Engineer: The target is the bacterial chaperone Skp: MRHFLKVTLLAIILSAGSSTFAQTLKFGHIDSNKLLSIMPEKEQAQKQIQAAAAEYDAQIKAMREEYQTLVNSYVEKRETLSEAVRNNKEVEIQDLQNRMQQFDGFAQQELQKKQNELLKPIFDKASAAIKAVGAENGFIYVFDISTGVILFNSNNSVDVMPLVKTKLGIK

The starting design is a 73-residue minibinder: SKEELRRQLAEAQQEFAEVDAEHARASAEAANGEGGTDFFDDTFQRPVNRLLLAIRAFRLDIKIFNLIKAIWR

Predicted complex (target, then binder):
């Protein structure tokens, strides 16, 4: 009798435990690209990138205008100039070309650096909010569907966008 | 040959005109507040692409004068 009750109780515990772990897995999904697009930090990042790009564009334009003026004047007058004056003018043009090339390399590097600096905190904030929603609501996975690698999600997968928007204070 | 250099010069001048026109269109789009629908495209790619067009026109200016110099020789 005592062994029969122990075997019966063990069978009940095993059945209950199996049902609890095996039957319900909670999956979610989110379009991270859409989330990033509605975050308030996007507008600030956009303004700063546009301002930096516009500043570099304006400096390139000014250098190009200086270069065009110098080159057009030289091309127009070249045949009336002595060999010594031609050589000096071509050195002056070469020096400006070198400065132009140094600046365009600098501008590209600085814009990429600024892009990375502005992008990282936005991604970190979005990622932290998604992770918090996933943990707080018992999800086993929350998949990012923005990349196209998730070919299908059924109605049983939960779109967590509303929960993440609430976490971030986005209306 | 000088004939080949003149052909390369004409090609560079045509490319410059096309790039400069594209940069002007991108500048007008930015001034009008026109944006994309994608976070990366709207926030980063458009301003970066506009600058890259300016740099490409810049490099073509240099190439054009160096071709003219080569023709003079």
């Amino acid at each position: 009798m005592r062994h029969f009750l122990k075997v019966t109780l063990l069978a009940i515990i095993l059945s209950a435990g199996s049902s609890t772990f095996a039957q319900t897995l909670k999956f979610g999904h989110i379009d991270s690209n859409k989330l990033l697009s509605i975050m308030p930090e996007k507008e600030q990042a956009q303004k700063q990138i546009q301002a930096a790009a516009a500043e570099y564009d304006a400096q390139i334009k000014a250098m190009r205008e200086e270069y065009q003026t110098l080159v057009n004047s030289y091309v127009e007058k070249r045949e009336t100039l002595s060999e010594a004056v031609r050589n000096n003018k071509e050195v002056e043009i070469q020096d400006l070309q070198n400065r132009m090339q140094q600046f365009d390399g600098f501008a590209q590097q600085e814009l990429q650096k600024k892009q990375n600096e502005l992008l990282k905190p936005i991604f970190d904030k979005a990622s932290a909010a998604i992770k918090a929603v996933g943990a707080e609501n018992g999800f086993i996975y929350v998949f990012d569907i923005s990349t196209g690698v998730i070919l299908f999600n059924s109605n049983n997968s939960v779109d967590v966008m509303p929960l993440v928007k609430t976490k971030l204070g986005i209306k | 040959s000088k004939e080949e250099l003149r052909r390369q010069l004409a090609e560079a001048q045509q490319e410059f005109a096309e790039v400069d026109a594209e940069h002007a269109r991108a500048s007008a789009e930015a001034a009008n507040g026109e944006g994309g629908t994608d976070f990366f495209d709207d926030t980063f790619q458009r301003p970066v692409n506009r600058l890259l067009l300016a740099i490409r026109a810049f490099r073509l200016d240099i190439k054009i004068f160096n071709l003219i110099k080569a023709i003079w020789r």

Where do they meet?

Analyst: The binder's second helix lies along a helical stretch of Skp. At one end, binder Phe39 and Phe44 cover a patch around target Leu119. Midway, binder Phe58 rests on target Ile60 and Met100, flanked by salt bridges to target Arg64 and Asp104. At the far end, binder Phe65 and Trp72 meet target Tyr74. All structures and outcomes here are computed rather than measured, with binding judged by a model's score.

Engineer: What happens with phenylalanine 39 to glutamate, phenylalanine 44 to histidine, phenylalanine 65 to leucine and tryptophan 72 to asparagine together?

Analyst: Predicted binding is far weaker, so the start remains the template, the design that mutations are made on. Glu39 gives up packing on target Leu36, Leu119 and Ile122, and His44 leaves target Ile49 for nearby residues. Leu65 loses target Tyr74 and Ile93, while Asn72 has no lasting partner. Stripping hydrophobic cover from both ends probably hurts, though no single mutation can be blamed.

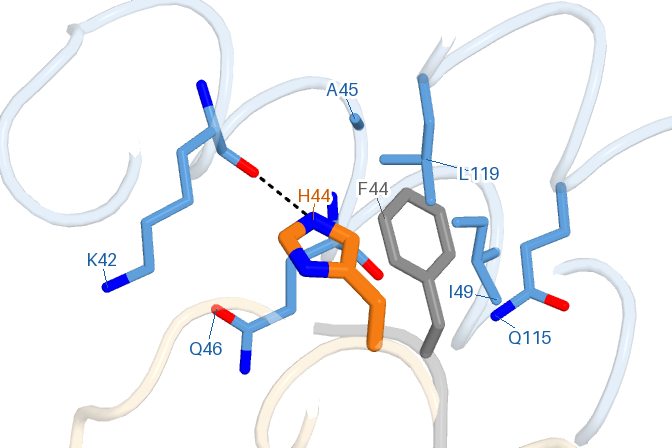
Phenylalanine 44 to histidine near target Ile49, Gln115 and Leu119, with the old side chain gray, the new one orange and target residues blue. The close-ups each come from a single predicted structure, whose polar contacts are dashed; the discussion ignores those that don't recur across predictions.

Engineer: And histidine 23 to lysine, in the first helix?

Analyst: It is level with the template by the score. The hydrogen bond to target Asp57 disappears and lysine finds no steady replacement, suggesting that the bond contributes little.

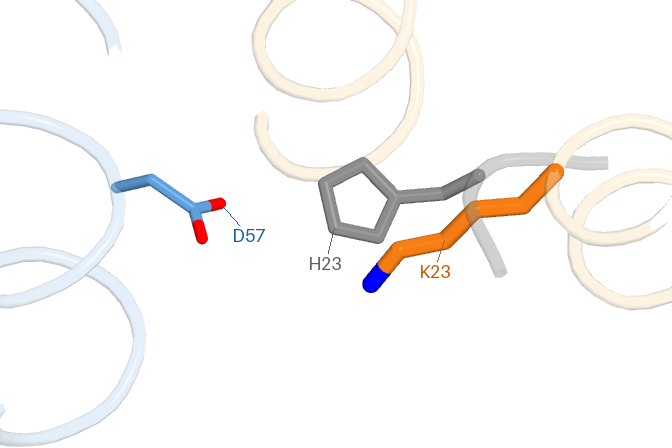
Histidine 23 to lysine beside target Asp57.

Engineer: What about lysine 69 to phenylalanine, late in the second helix?

Analyst: Predicted binding hardly moves. Lysine only grazes target Glu90 and Gln94, whereas the ring settles against Glu90. Such a polar surface may offer it little reward.

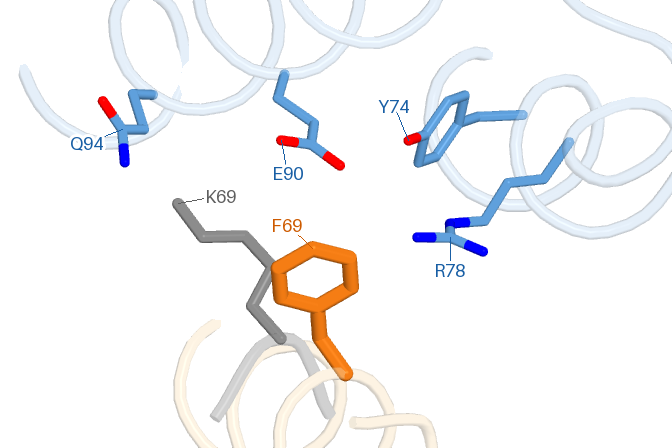
Lysine 69 to phenylalanine near target Glu90 and Gln94.

Engineer: How does isoleucine 55 to threonine fare, midway along that helix?

Analyst: About the same by the score. Threonine loses packing against target Ile60 and Gln108 but hydrogen-bonds to target Asp104, plausibly an even trade.

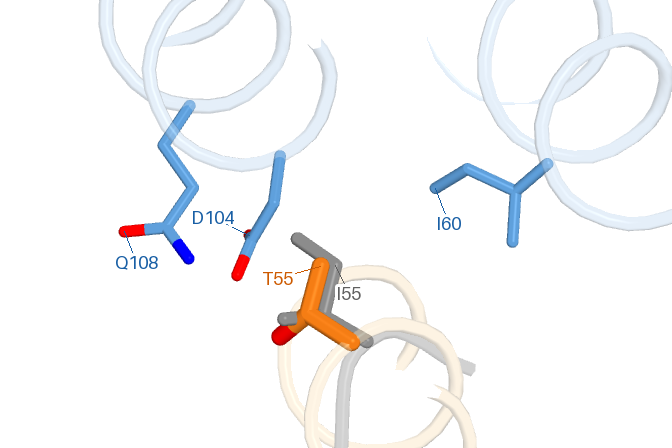
Isoleucine 55 to threonine among target Ile60, Asp104 and Gln108.

Engineer: And phenylalanine 40 to leucine, where that helix begins?

Analyst: Predicted binding is essentially unchanged. The ring only skims target Leu119 in this template, so there seems little to lose, and leucine's closer packing there brings no clear benefit.

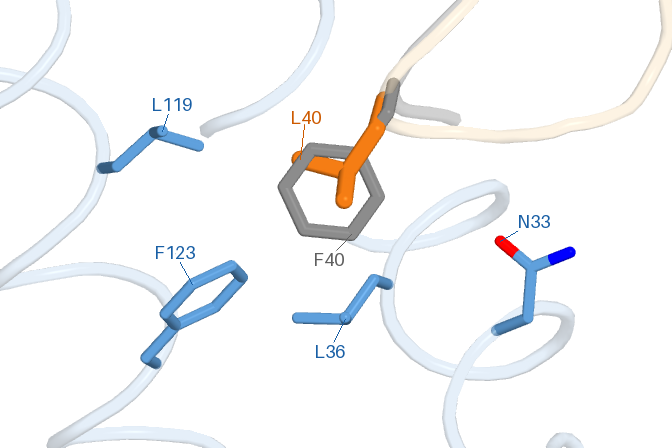
Phenylalanine 40 to leucine near target Leu36, Leu119 and Phe123.

Engineer: What does aspartate 38 to histidine do in the loop?

Analyst: The step is neutral by the score. Both side chains hydrogen-bond to target Asn33, with histidine also leaning on it, so the negative charge appears unnecessary.

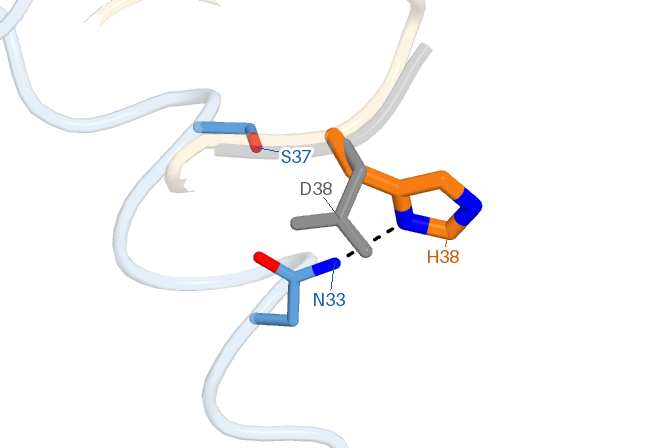
Aspartate 38 to histidine beside target Asn33 and Ser37.

Engineer: Back in the second helix, what about leucine 51 to tryptophan?

Analyst: Predicted binding stays similar. Tryptophan keeps target Tyr56 and Leu111 and adds Ala107, while binder Leu52 loses target Gln108. There appears to be room for bulk but no need for it.

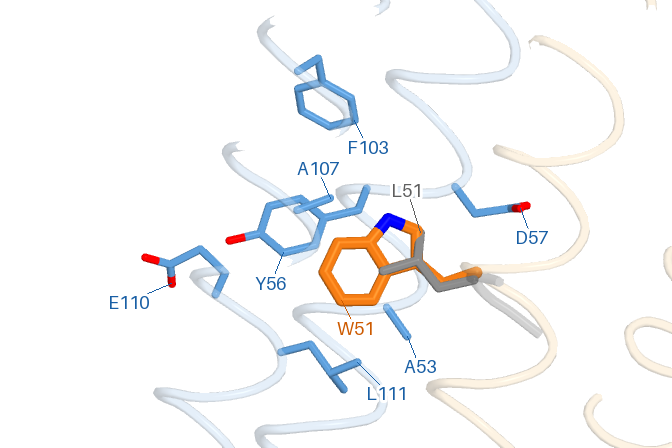
Leucine 51 to tryptophan near target Tyr56, Ala107 and Leu111.

Engineer: And leucine 51 to methionine?

Analyst: Another tie by the score. The flexible chain retains leucine's partners and reaches target Ile60, Ala107 and Gln108, but binder Val48 slips off target Leu111. Touching more residues need not improve a design.

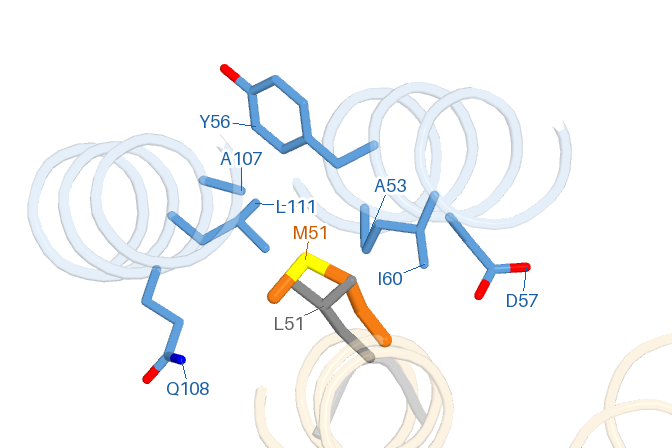
Leucine 51 to methionine among target Tyr56, Ile60, Gln108 and Leu111.

Engineer: What comes of aspartate 20 to asparagine, in the first helix?

Analyst: Predicted binding holds steady. The salt bridge with target Arg64 becomes a hydrogen bond, which seems to serve equally well. No mutation so far is carried forward.

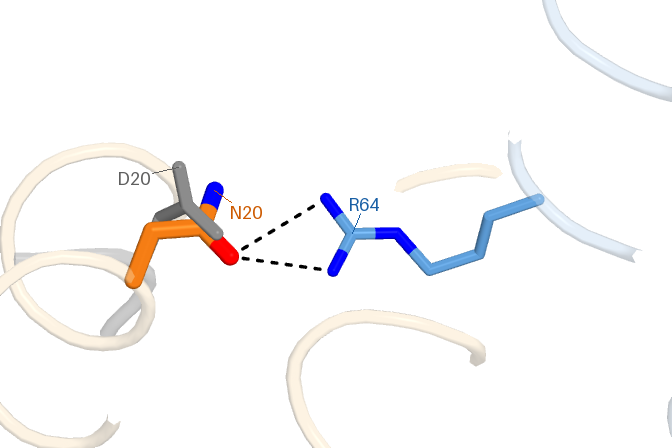
Aspartate 20 to asparagine beside target Arg64.

Engineer: Suppose a step combines phenylalanine 16 to tyrosine, threonine 37 to tryptophan, isoleucine 62 to arginine and phenylalanine 65 to leucine?

Analyst: That design is far inferior by the score, and the template stays. Tyr16 gains a hydrogen bond to target Gln68, and Trp37, like threonine, only brushes target Ser37. Arg62 keeps target Gln97 but loses Met100 and Gln101, while Leu65 keeps target Val71 but loses Tyr74 and Ile93. Thinner hydrophobic packing is a likely cause. Leu65 appears in both large setbacks so far, but never alone.

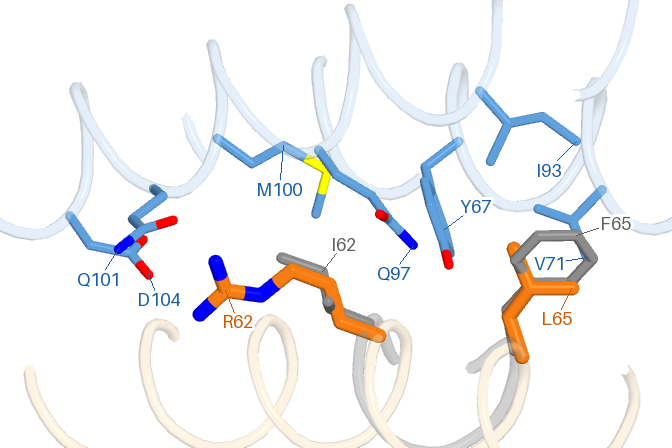
Phenylalanine 65 to leucine and isoleucine 62 to arginine near target Val71, Ile93, Gln97 and Met100.

Engineer: How about phenylalanine 58 to methionine, in the second helix?

Analyst: Predicted binding is stronger, and this becomes the template. Methionine holds target Ile60, Arg64, Met100 and Asp104, letting go of Met63, and binder Phe65 now reaches target Val75. A flexible hydrophobic chain may fit this central spot more comfortably than a rigid ring.

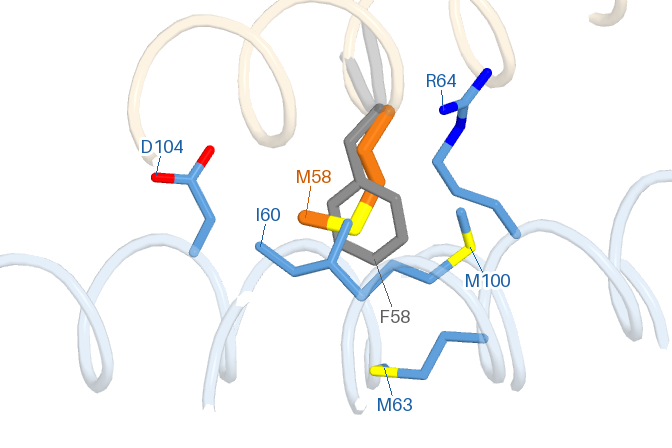
Phenylalanine 58 to methionine among target Ile60, Met63, Arg64, Met100 and Asp104.

Engineer: And asparagine 66 to aspartate, two turns along?

Analyst: It matches the new template by the score and is not kept. Either side chain hydrogen-bonds to target Gln97, apparently regardless of charge.

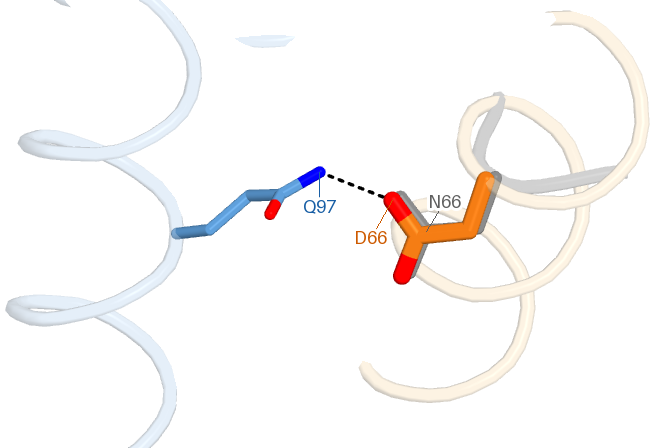
Asparagine 66 to aspartate beside target Gln97.

Engineer: What does histidine 23 to alanine do?

Analyst: Predicted binding is much the same, so histidine stays. As with lysine, the hydrogen bond to target Asp57 goes without evident cost, reinforcing the idea that it is dispensable.

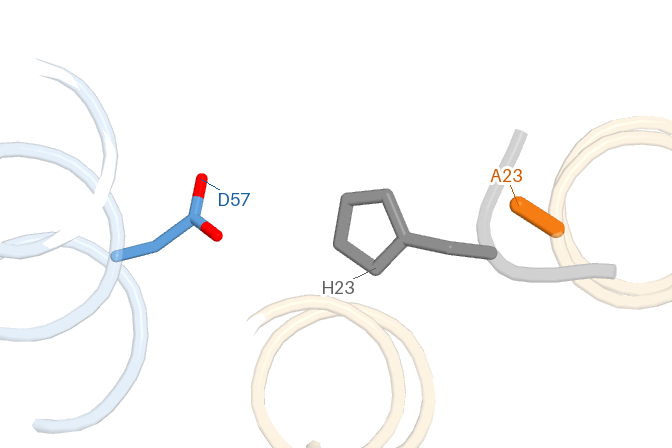
Histidine 23 to alanine beside target Asp57.

Engineer: What about aspartate 38 to lysine, proline 47 to leucine, methionine 58 to tryptophan and aspartate 61 to glutamine together?

Analyst: Predicted binding is much weaker, and none is kept. Lys38 loses the hydrogen bond to target Asn33, and the loop's backbone loses its bonds to target Asn33 and Ser37. Leu47 extends from target Ile49 to Gln50 and Ala53. Trp58 adds contact with target Met63 and a hydrogen bond to Asp104, while Gln61 reduces the salt bridge with target Arg64 to a hydrogen bond. A loosened loop, central crowding or the lost charge pair could each contribute.

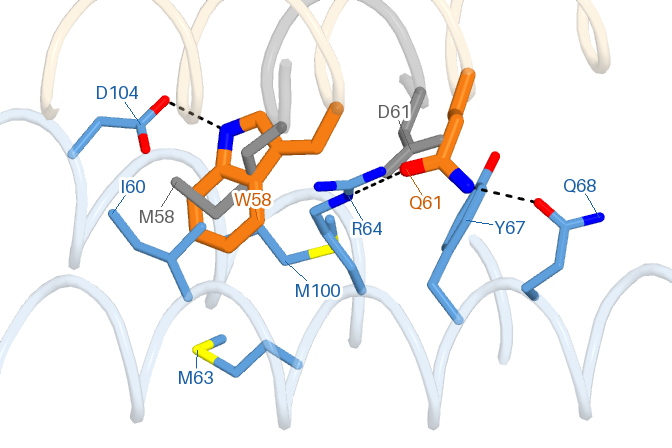
Methionine 58 to tryptophan and aspartate 61 to glutamine near target Met63, Arg64, Gln68 and Asp104.

Engineer: And phenylalanine 16 to leucine, in the first helix?

Analyst: It is superior by the score and joins Met58 in the template. The ring rests on target Arg64, which leucine scarcely reaches. Farther off, binder Thr43 gains target Gln115 and Leu119, while binder Phe44 loses target Ile49. These contacts do not clearly explain the gain.

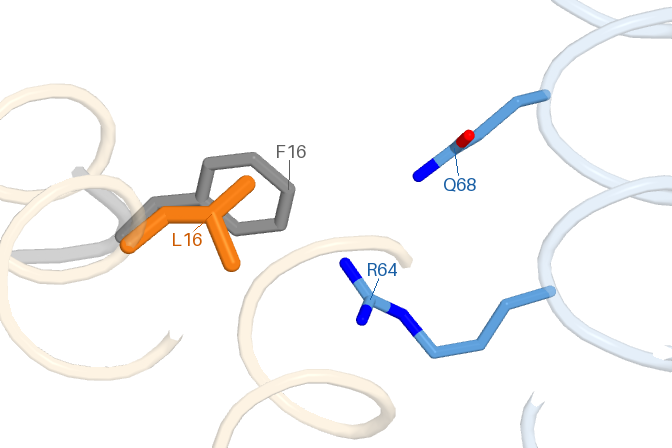
Phenylalanine 16 to leucine near target Arg64 and Gln68.

Engineer: What happens with alanine 30 to tyrosine, phenylalanine 39 to aspartate, phenylalanine 44 to isoleucine and arginine 50 to isoleucine?

Analyst: Predicted binding is stronger, and all four enter the template. In the first helix, Tyr30 lies against target Gln50, which alanine hardly reaches, and hydrogen-bonds to target Gln46. Asp39 leaves the hydrophobic patch and bonds to target Asn33, while binder Phe40 takes over that patch. Ile44 trades target Gln115 for the nonpolar Ala45, Ile49 and Leu119, and Ile50 gives up the salt bridge to target Asp57.

The repacking may outweigh that loss, but no mutation is isolated. Binder Phe40 also moves onto target Leu36 in the far inferior Glu39 design, so that shift alone guarantees nothing.

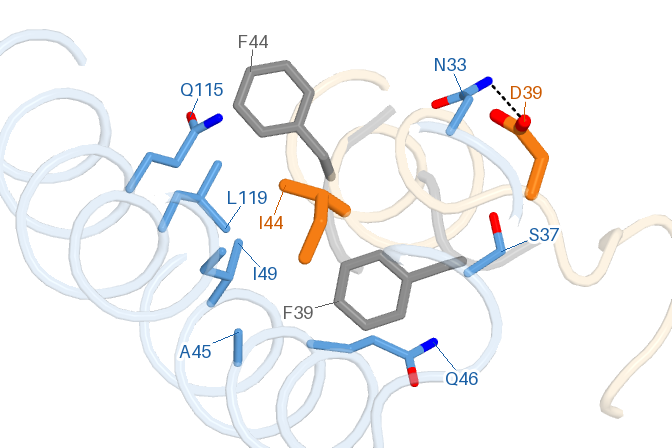
Phenylalanine 39 to aspartate and phenylalanine 44 to isoleucine near target Asn33, Ala45, Ile49 and Leu119, with the old binder laid onto the new pose.

Engineer: Which design is best overall?

Analyst: That one, which is far superior to the start by the score and has a confidently predicted interface. It carries Leu16, Tyr30, Asp39, Ile44, Ile50 and Met58: SKEELRRQLAEAQQELAEVDAEHARASAEYANGEGGTDDFDDTIQRPVNILLLAIRAMRLDIKIFNLIKAIWR

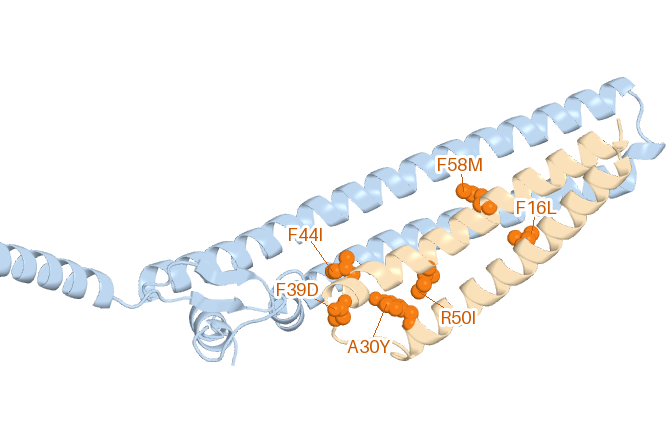
The final complex, with the target pale blue, the binder pale orange and side chains that differ from the start as orange spheres.

Engineer: So what does Skp want from a binder?

Analyst: The predictions favor hydrophobic cover in three places. Near the loop, a phenylalanine at binder position 39 or 40 covers target Leu36, Leu119 and Ile122, with a nonpolar residue at binder position 44 alongside. In the middle, methionine is preferred to phenylalanine at binder position 58, and binder Ile62 joins it on target Met100. At the far end, binder Phe65 and Trp72 lay their rings against target Tyr74.

Around these, the favored design pairs binder Asp61 with target Arg64 and binder Arg59 with target Asp104, though neither pair is tested alone. Leucine is preferred to phenylalanine at binder position 16, while positions 20, 23, 38, 51, 55, 66 and 69 tolerate the single mutations tried.

What to avoid is less certain, because it comes from combined steps. The predictions disfavor designs that shrink the far-end aromatics, put arginine at binder position 62, or combine a bulky residue at 58 with a neutral one at 61 and a loosened loop.